A glutamate on an exposed helix, surrounded by threonines, basic residues and nonpolar side chains, marks this site on a Flavobacterium glycosyltransferase 2-like domain-containing protein. The binder is a nanobody. All structures and binding changes here are computed predictions, not measurements.

Target sequence: MLAIIIPYYKLTFFEATLQSLAAQTCQDFKVYIGDDASPENPAMLLEKYKGKFDFVYHRFATNLGGTSLTKQWERCITLSGNEEWLMILGDDDVLGRM

Starting nanobody: QVQLVESGGALVQPGGSLRLSCAASGFTDDYYIMRWYRQAPGKEREWVAGMPSSDDYTSYEDSVKGRFTISRDDARNTVYLQMNSLKPEDTAVYYCNVLSSPSYWGQGTQVTVSS

Structure prediction before any mutation:
């Protein structure tokens, strides 16, 4: 089981990221989306992808990525715990077909 | 070098409380995730709670939300798990884990909830 950690902040390219996850033929993964207190609310976009793959979404109260990307990654990883493997996928990255 | 030592496991009655401690030594990393796991007899180890080293955010498995609280004392390099309203299904060996590069585990402390 793979945990895919997405530190979220910008909506601009995020749908392409979600589309690439939905397109996977092997979906032995769970996605954890950690919102870095973005002014751009992804709720309507995420609703389009409910049921397309397994994900959870959490909005943090404060922005950390503006001062330390590592701190933002750290708390996003904290959302997960039962998976054997983890990876970081940016909110503007796409996952190739696996 | 890195050592994690859990303590505080005991036998308690249903509805009781316990505080587990995990003393960490030998860390040189600035960023890591502090976590508690548990393993009941005949079951796979499951994640219980987590907390990043650099922020006050805490995360919990659904069955313990509202009853368990993870916290830390940076001055003592110690992580705690406050367990309230304990149930028989909370009976397990509890493990402290630090996710860094590499990941580290304690040896575990037994919690038994029985009348």
């Amino acid at each position: 089981m793979l945990a895919i950690i997405i530190p979220y902040y910008k909506l601009t390219f995020f749908e392409a990221t979600l589309q690439s996850l939905a397109a996977q033929t092997c979906q032995d993964f769970k996605v954890y989306i950690g919102d870095d207190a973005s002014p751009e609310n992804p709720a309507m976009l995420l609703e389009k992808y409910k049921g397309k793959f397994d994900f959870v979404y959490h909005r943090f109260a404060t922005n950390l990525g503006g001062t330390s990307l590592t701190k933002q990654w750290e708390r996003c990883i904290t959302l997960s715990g039962n998976e054997e493997w983890l990876m970081i996928l940016g909110d503007d990255d796409v996952l190739g077909r696996m | 070098q890195v050592q994690l030592v859990e303590s505080g496991g005991a036998l308690v009655q249903p509805g009781g409380s316990l505080r587990l401690s995990c003393a960490a030594s030998g860390f040189t990393d600035d960023y890591y995730i502090m976590r508690w796991y548990r393993q009941a007899p005949g079951k796979e180890r499951e994640w219980v709670a987590g907390m990043p080293s650099s922020d006050d955010y805490t995360s919990y498995e659904d069955s313990v939300k509202g009853r368990f609280t993870i916290s830390r004392d940076d001055a003592r390099n110690t992580v705690y798990l406050q367990m309230n309203s304990l149930k028989p299904e909370d009976t397990a060996v509890y493990y402290c884990n630090v996710l860094s590069s590499p990941s580290y585990w304690g040896q575990g402390t037994q919690v038994t909830v029985s009348s």

Numbering runs sequentially along each chain, without an antibody scheme. Mutations are always in the binder, and the residues they contact are the target's. Initially, the binder's CDR1 and CDR2 loops meet the helix around that glutamate, Glu74, while framework Tyr37 and Trp47 reach target Gly81 and Asn82. Each round is compared with the working design, the best so far.

## Round 1

Problem: What is the expected binding outcome of Y57F with P102G?

Solution: Probably improved binding, and both carry forward. In CDR2, Phe57 keeps tyrosine's packing against target His58, Phe60, Thr78 and Leu79 and adds Arg75. This largely nonpolar patch may suit a ring without a hydroxyl. Position 102 in CDR3 makes no lasting contact either way, though its contribution cannot be excluded.

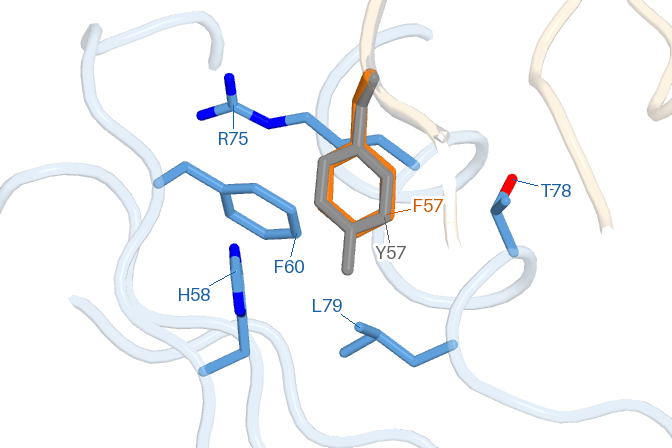
Y57F beside target His58, Phe60, Arg75, Thr78 and Leu79, with the old side chain gray, the new orange and the target blue. Dashes in these pictures mark polar contacts in a single prediction; some don't hold up in repeat predictions, and the text doesn't count them.

## Round 2

Problem: Are D55Q and F57W predicted to compromise binding?

Solution: Yes, severely. Asp55 rests against target Leu64 in the working design, but the variant has no reliable placement. Both side chains grow, so crowding is possible.

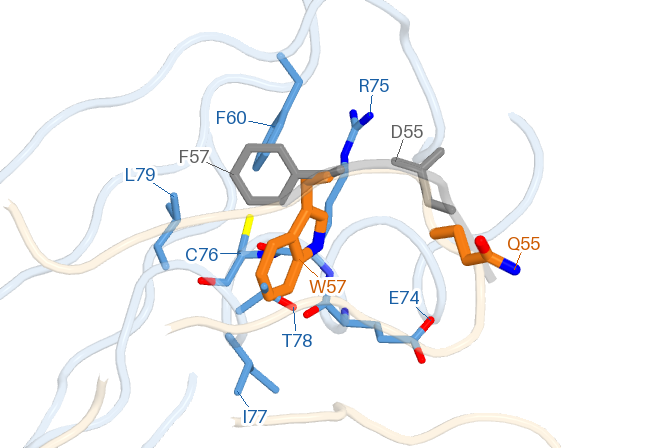
F57W and D55Q laid onto the earlier pose, near target Phe60, Arg75 and Thr78.

## Round 3

Problem: Do P52S and F57L raise predicted binding?

Solution: They don't; they lower it sharply, leaving no credible pose. CDR2's Pro52 normally nestles against target Glu74, Arg75 and Thr78. Serine may loosen the loop, while leucine lacks phenylalanine's flat face.

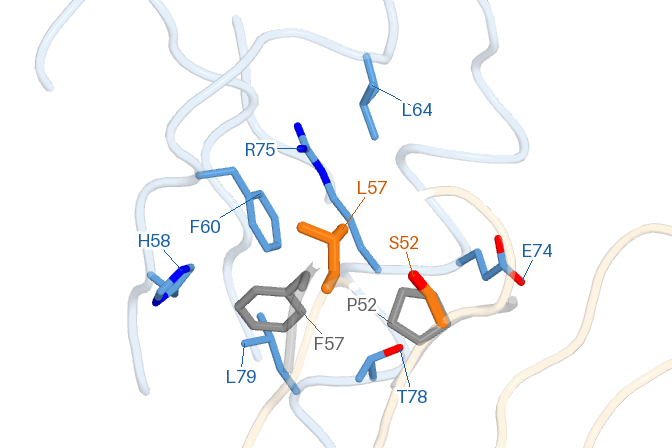
F57L and P52S overlaid on the earlier pose, near target Phe60, Glu74 and Thr78.

## Round 4

Problem: What should Y32F, S54A and F57L do to binding?

Solution: Probably diminish it greatly; the docking becomes uncertain. Tyr32 bonds to target Glu74 through its backbone, which phenylalanine retains. Losing Ser54's hydroxyl, a partner for Glu74, or the ring at 57 seems likelier to matter.

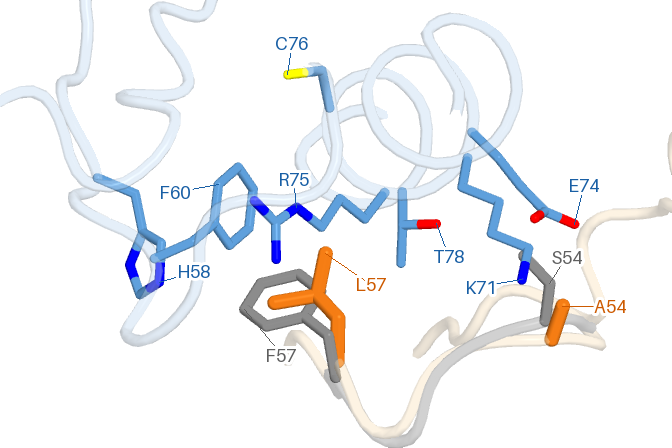
F57L and S54A on the earlier pose, near target Phe60, Lys71 and Glu74.

## Round 5

Problem: In the model, do S53D and F57W compromise binding?

Solution: Yes, badly. Trp57 keeps the same partners as phenylalanine, but Asp53 replaces a hydrogen bond to target Glu74 with a nearby negative charge, suggesting repulsion. Binder Tyr31 also leaves Lys71, and Tyr32 loses its bond to Glu74.

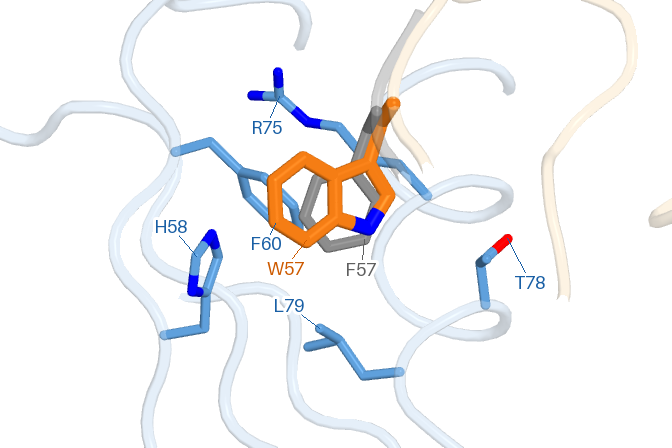
F57W among target His58, Phe60, Arg75, Thr78 and Leu79.

## Round 6

Problem: Do G50S, P52Q and F57M raise expected binding?

Solution: They don't; it falls steeply, with no dependable pose. Gly50 only grazes target Thr78, while Pro52 and Phe57 pack against it. Flexible chains may replace those two rings poorly.

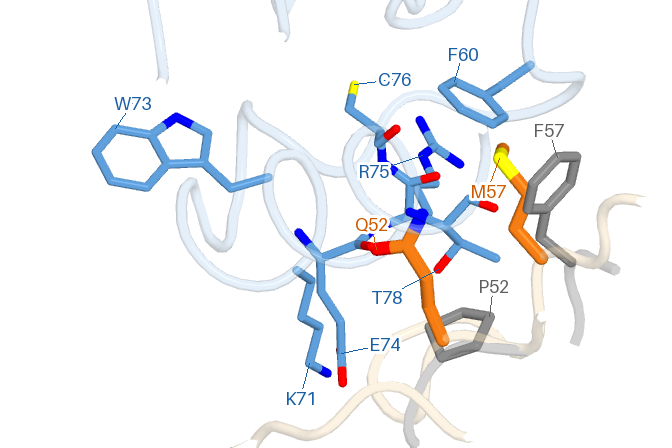
F57M and P52Q on the earlier pose, near target Phe60, Glu74 and Thr78.

## Round 7

Problem: What is the expected outcome of D55G with L99Q?

Solution: Probably diminished binding. Gly55 gives up target Leu64, and CDR3's position 99, already marginal, loses Ile77 and only brushes Leu86. Binder Ser54's bond to Glu74 and Tyr31's contact with Lys71 also go. Binder Arg35 gains backbone partners in Ile77 and Ser80, apparently without compensating.

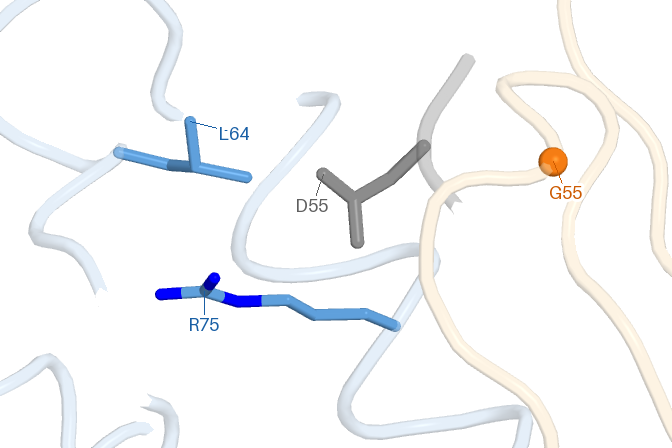
D55G beside target Leu64 and Arg75.

## Round 8

Problem: Are I33N and F57S predicted to compromise binding?

Solution: Yes, heavily, and no convincing complex emerges. CDR1's Ile33 ordinarily covers target Glu74, Ile77 and Thr78. Both replacements are polar, probably sacrificing nonpolar packing around Thr78.

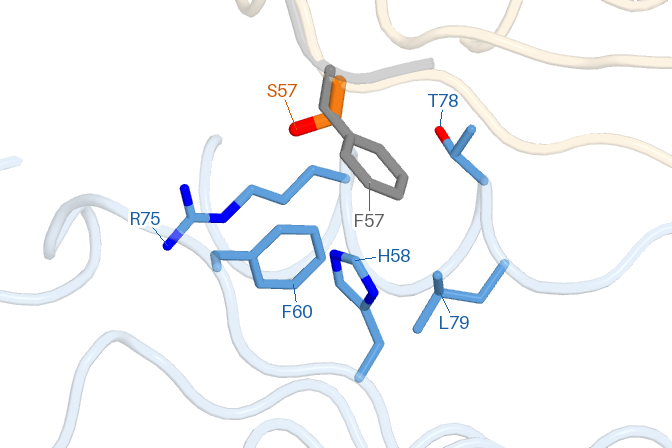
F57S with target His58, Phe60, Thr78 and Leu79.

## Round 9

Problem: Do G50L, P52L and S59N raise modelled binding?

Solution: They don't; they lower it greatly, and the placement is unresolved. All three original residues lie against or near target Thr78, so enlarging them together may overfill that space.

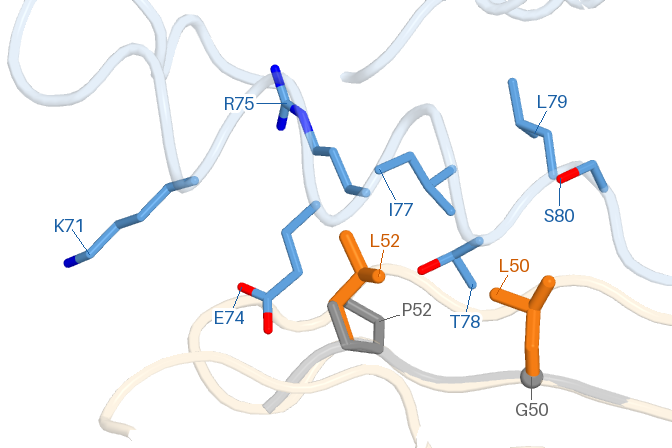
P52L and G50L on the earlier pose, near target Glu74, Arg75 and Thr78.

## Round 10

Problem: What is the expected binding outcome of I33V, S54R and S103R?

Solution: Probably improved binding, and all three join the working design. Where Ser54 touched target Lys71 and hydrogen-bonded to Glu74, Arg54 keeps Lys71, forms a salt bridge with Glu74 and bonds to Thr70's side chain and backbone. Its length and positive charge plausibly suit this spot.

Val33 retains isoleucine's partners, and CDR3's previously unengaged position 103 bonds to target Glu83's backbone. Binder Tyr31 trades Lys71 for Trp73 and Ile77, Arg35 bonds to Ile77's backbone, and Tyr37 loses packing against Gly81. No single mutation can claim the gain.

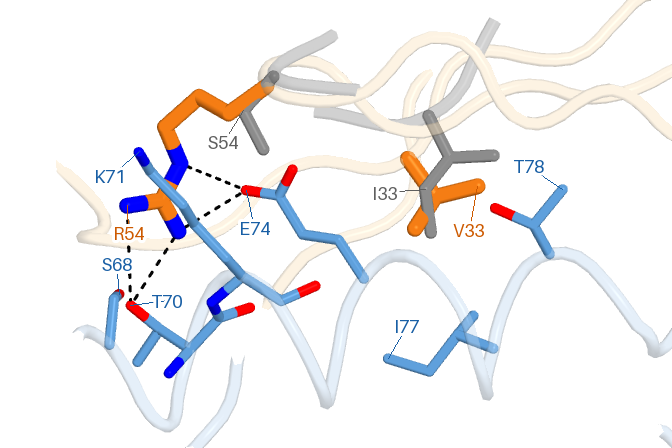
S54R and I33V with target Thr70, Lys71, Glu74, Ile77 and Thr78.

## Round 11

Problem: Do Y32H, R54Y and F57Y compromise predicted binding?

Solution: Yes, severely, with no trustworthy pose. Tyrosine at 57 docked in the starting design, so suspicion falls more on losing Arg54's salt bridge to target Glu74 or disturbing CDR1 at 32.

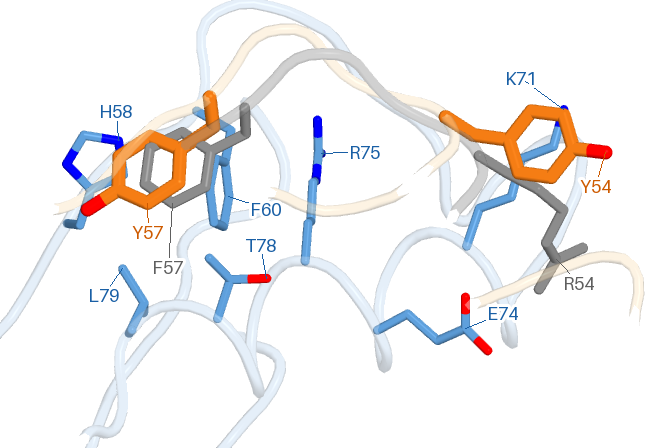
F57Y and R54Y with target Phe60, Lys71, Glu74 and Thr78.

## Round 12

Problem: Do P52H, R54G and F57I raise expected binding?

Solution: They don't; it drops sharply, and the nanobody finds no clear position. Glycine cannot bridge target Thr70 and Glu74, and the other mutations reshape the packing around Thr78.

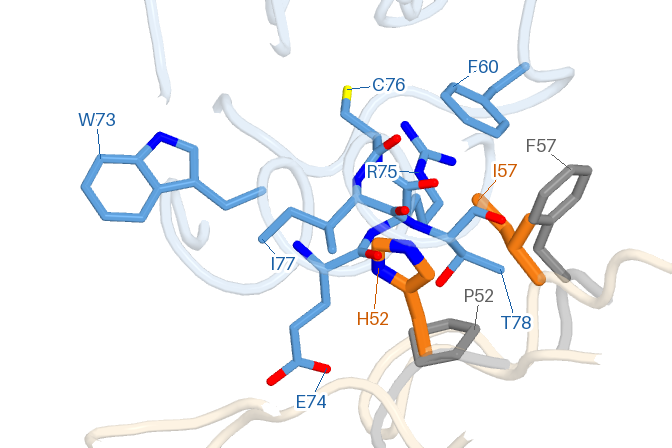
F57I and P52H on the earlier pose, near target Phe60, Glu74 and Thr78.

## Round 13

Problem: What should M51H and F57D do to binding?

Solution: Probably weaken it greatly; no reliable complex forms. Met51 only skims target Thr78, though it may support CDR2. Aspartate at 57 would bring an unfavorable charge toward Phe60 and Leu79.

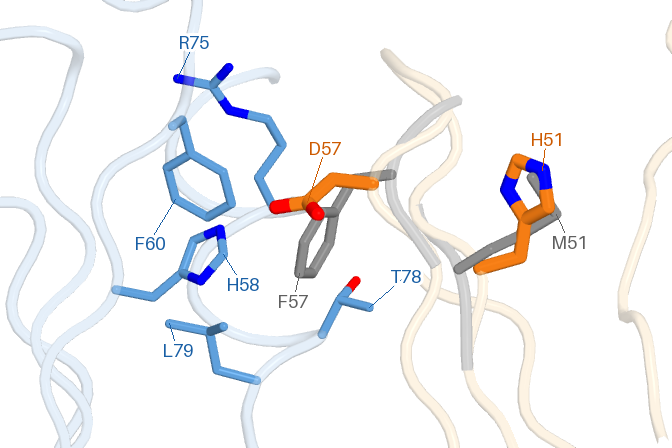
F57D and M51H on the earlier pose, near target Phe60, Thr78 and Leu79.

## Round 14

Problem: Are P52Q and R54E predicted to compromise binding?

Solution: Yes, drastically, leaving the pose uncertain. Glu54 would turn attraction to target Glu74 into repulsion, while Gln52 removes the compact ring lying against the helix.

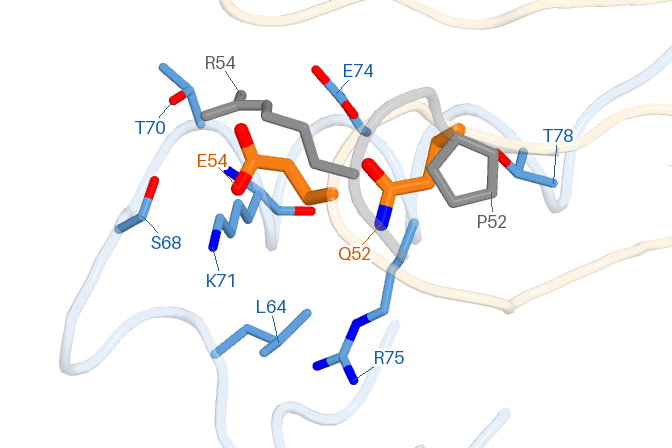
R54E and P52Q on the earlier pose, near target Thr70, Glu74 and Arg75.

## Round 15

Problem: Do D30K and R54S raise modelled binding?

Solution: They don't; they lower it. Ser54 still hydrogen-bonds to target Glu74 but loses the salt bridge and Thr70, which supports a role for arginine. Lys30 also forfeits aspartate's faint contacts with those residues. Binder Tyr31 leaves Trp73 and Ile77, and Arg35 loses a bond to Ser80.

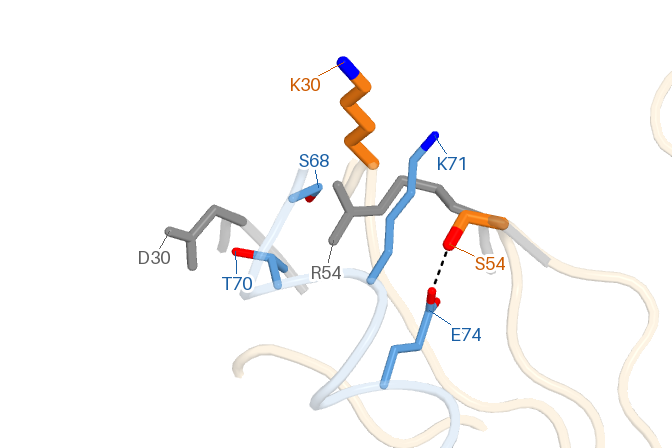
R54S and D30K with target Thr70, Lys71 and Glu74.

## Round 16

Problem: What is the expected outcome of Y31H with S53N?

Solution: Probably little change in binding, and the working design stays. Tyr31 spans target Thr70, Trp73, Glu74 and Ile77, whereas His31 just brushes Glu74. Asn53 loses serine's bonds to Glu74, and binder Tyr32 and Arg35 shed bonds too. Gains by binder Tyr37, Phe57 and Arg103 may compensate, but the contacts do not clearly explain this tolerance.

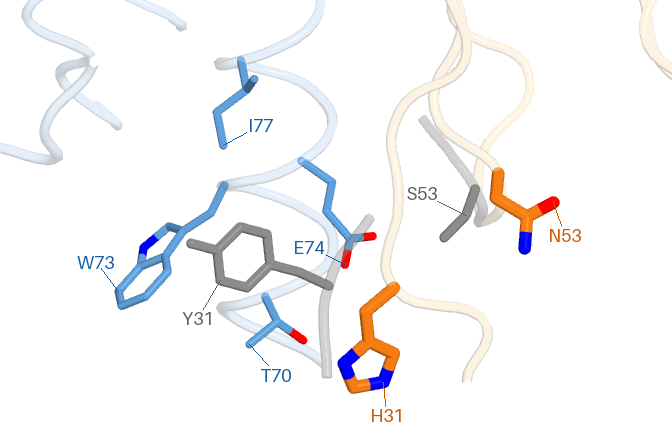
Y31H and S53N with target Thr70, Trp73, Glu74 and Ile77.

## Round 17

Problem: In the model, do Y32H and F57T compromise binding?

Solution: Yes, badly, with no settled pose. Threonine is probably too small to span target His58, Phe60, Thr78 and Leu79, though His32 might also disturb the backbone bond to Glu74.

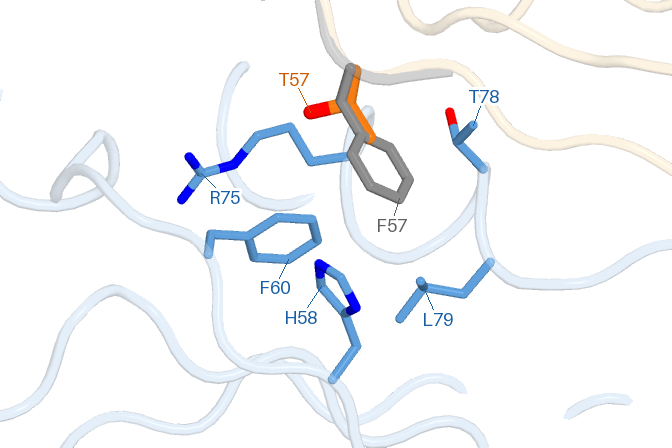
F57T on the earlier pose, near target His58, Phe60, Thr78 and Leu79.

## Round 18

Problem: Do Y31F and R54Y raise predicted binding?

Solution: They don't; they lower it greatly. Tyr54 touches target Lys71 and Glu74 without arginine's salt bridge or hydrogen bonds. Phe31 loses Trp73 and Ile77, and binder Asp55 leaves Leu64 and Arg75. Round 16 tolerates losing Tyr31's packing, so position 54 is the likelier cause.

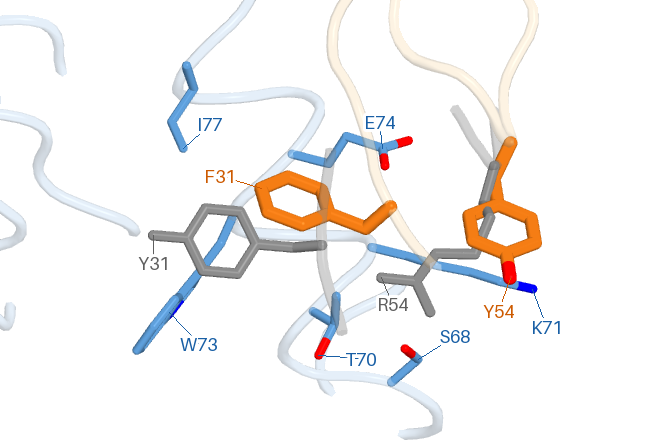
R54Y and Y31F with target Thr70, Lys71, Trp73 and Glu74.

## What the target wants

The best design comes from round 10 and carries I33V, S54R, Y57F, P102G and S103R. Its predicted binding is far better than the start's, with moderate confidence in the interface.

Final nanobody: QVQLVESGGALVQPGGSLRLSCAASGFTDDYYVMRWYRQAPGKEREWVAGMPSRDDFTSYEDSVKGRFTISRDDARNTVYLQMNSLKPEDTAVYYCNVLSSGRYWGQGTQVTVSS

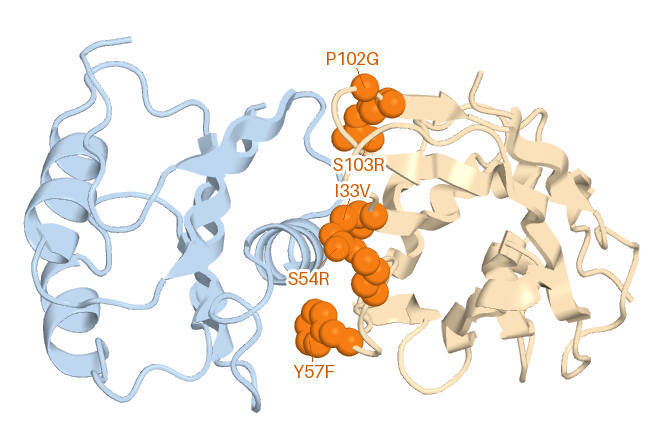
The final complex, target pale blue and binder pale orange, with side chains that differ from the start as orange spheres.

The predictions favor a long, positive side chain at binder position 54, with arginine reaching target Glu74 and Thr70. They favor phenylalanine at 57 against His58, Phe60, Thr78 and Leu79, compact proline at 52, and valine or isoleucine at 33 over Ile77 and Thr78. Binder Arg35, Tyr37, Trp47 and Arg103 add hydrogen bonds along the end of the helix and the following loop, while positions 31 and 53 tolerate some change.

The predictions disfavor acidic residues near target Glu74, small, polar or aliphatic replacements for the binder's Phe57, and extra bulk around target Thr78. Because every round combines mutations, these preferences remain inferences.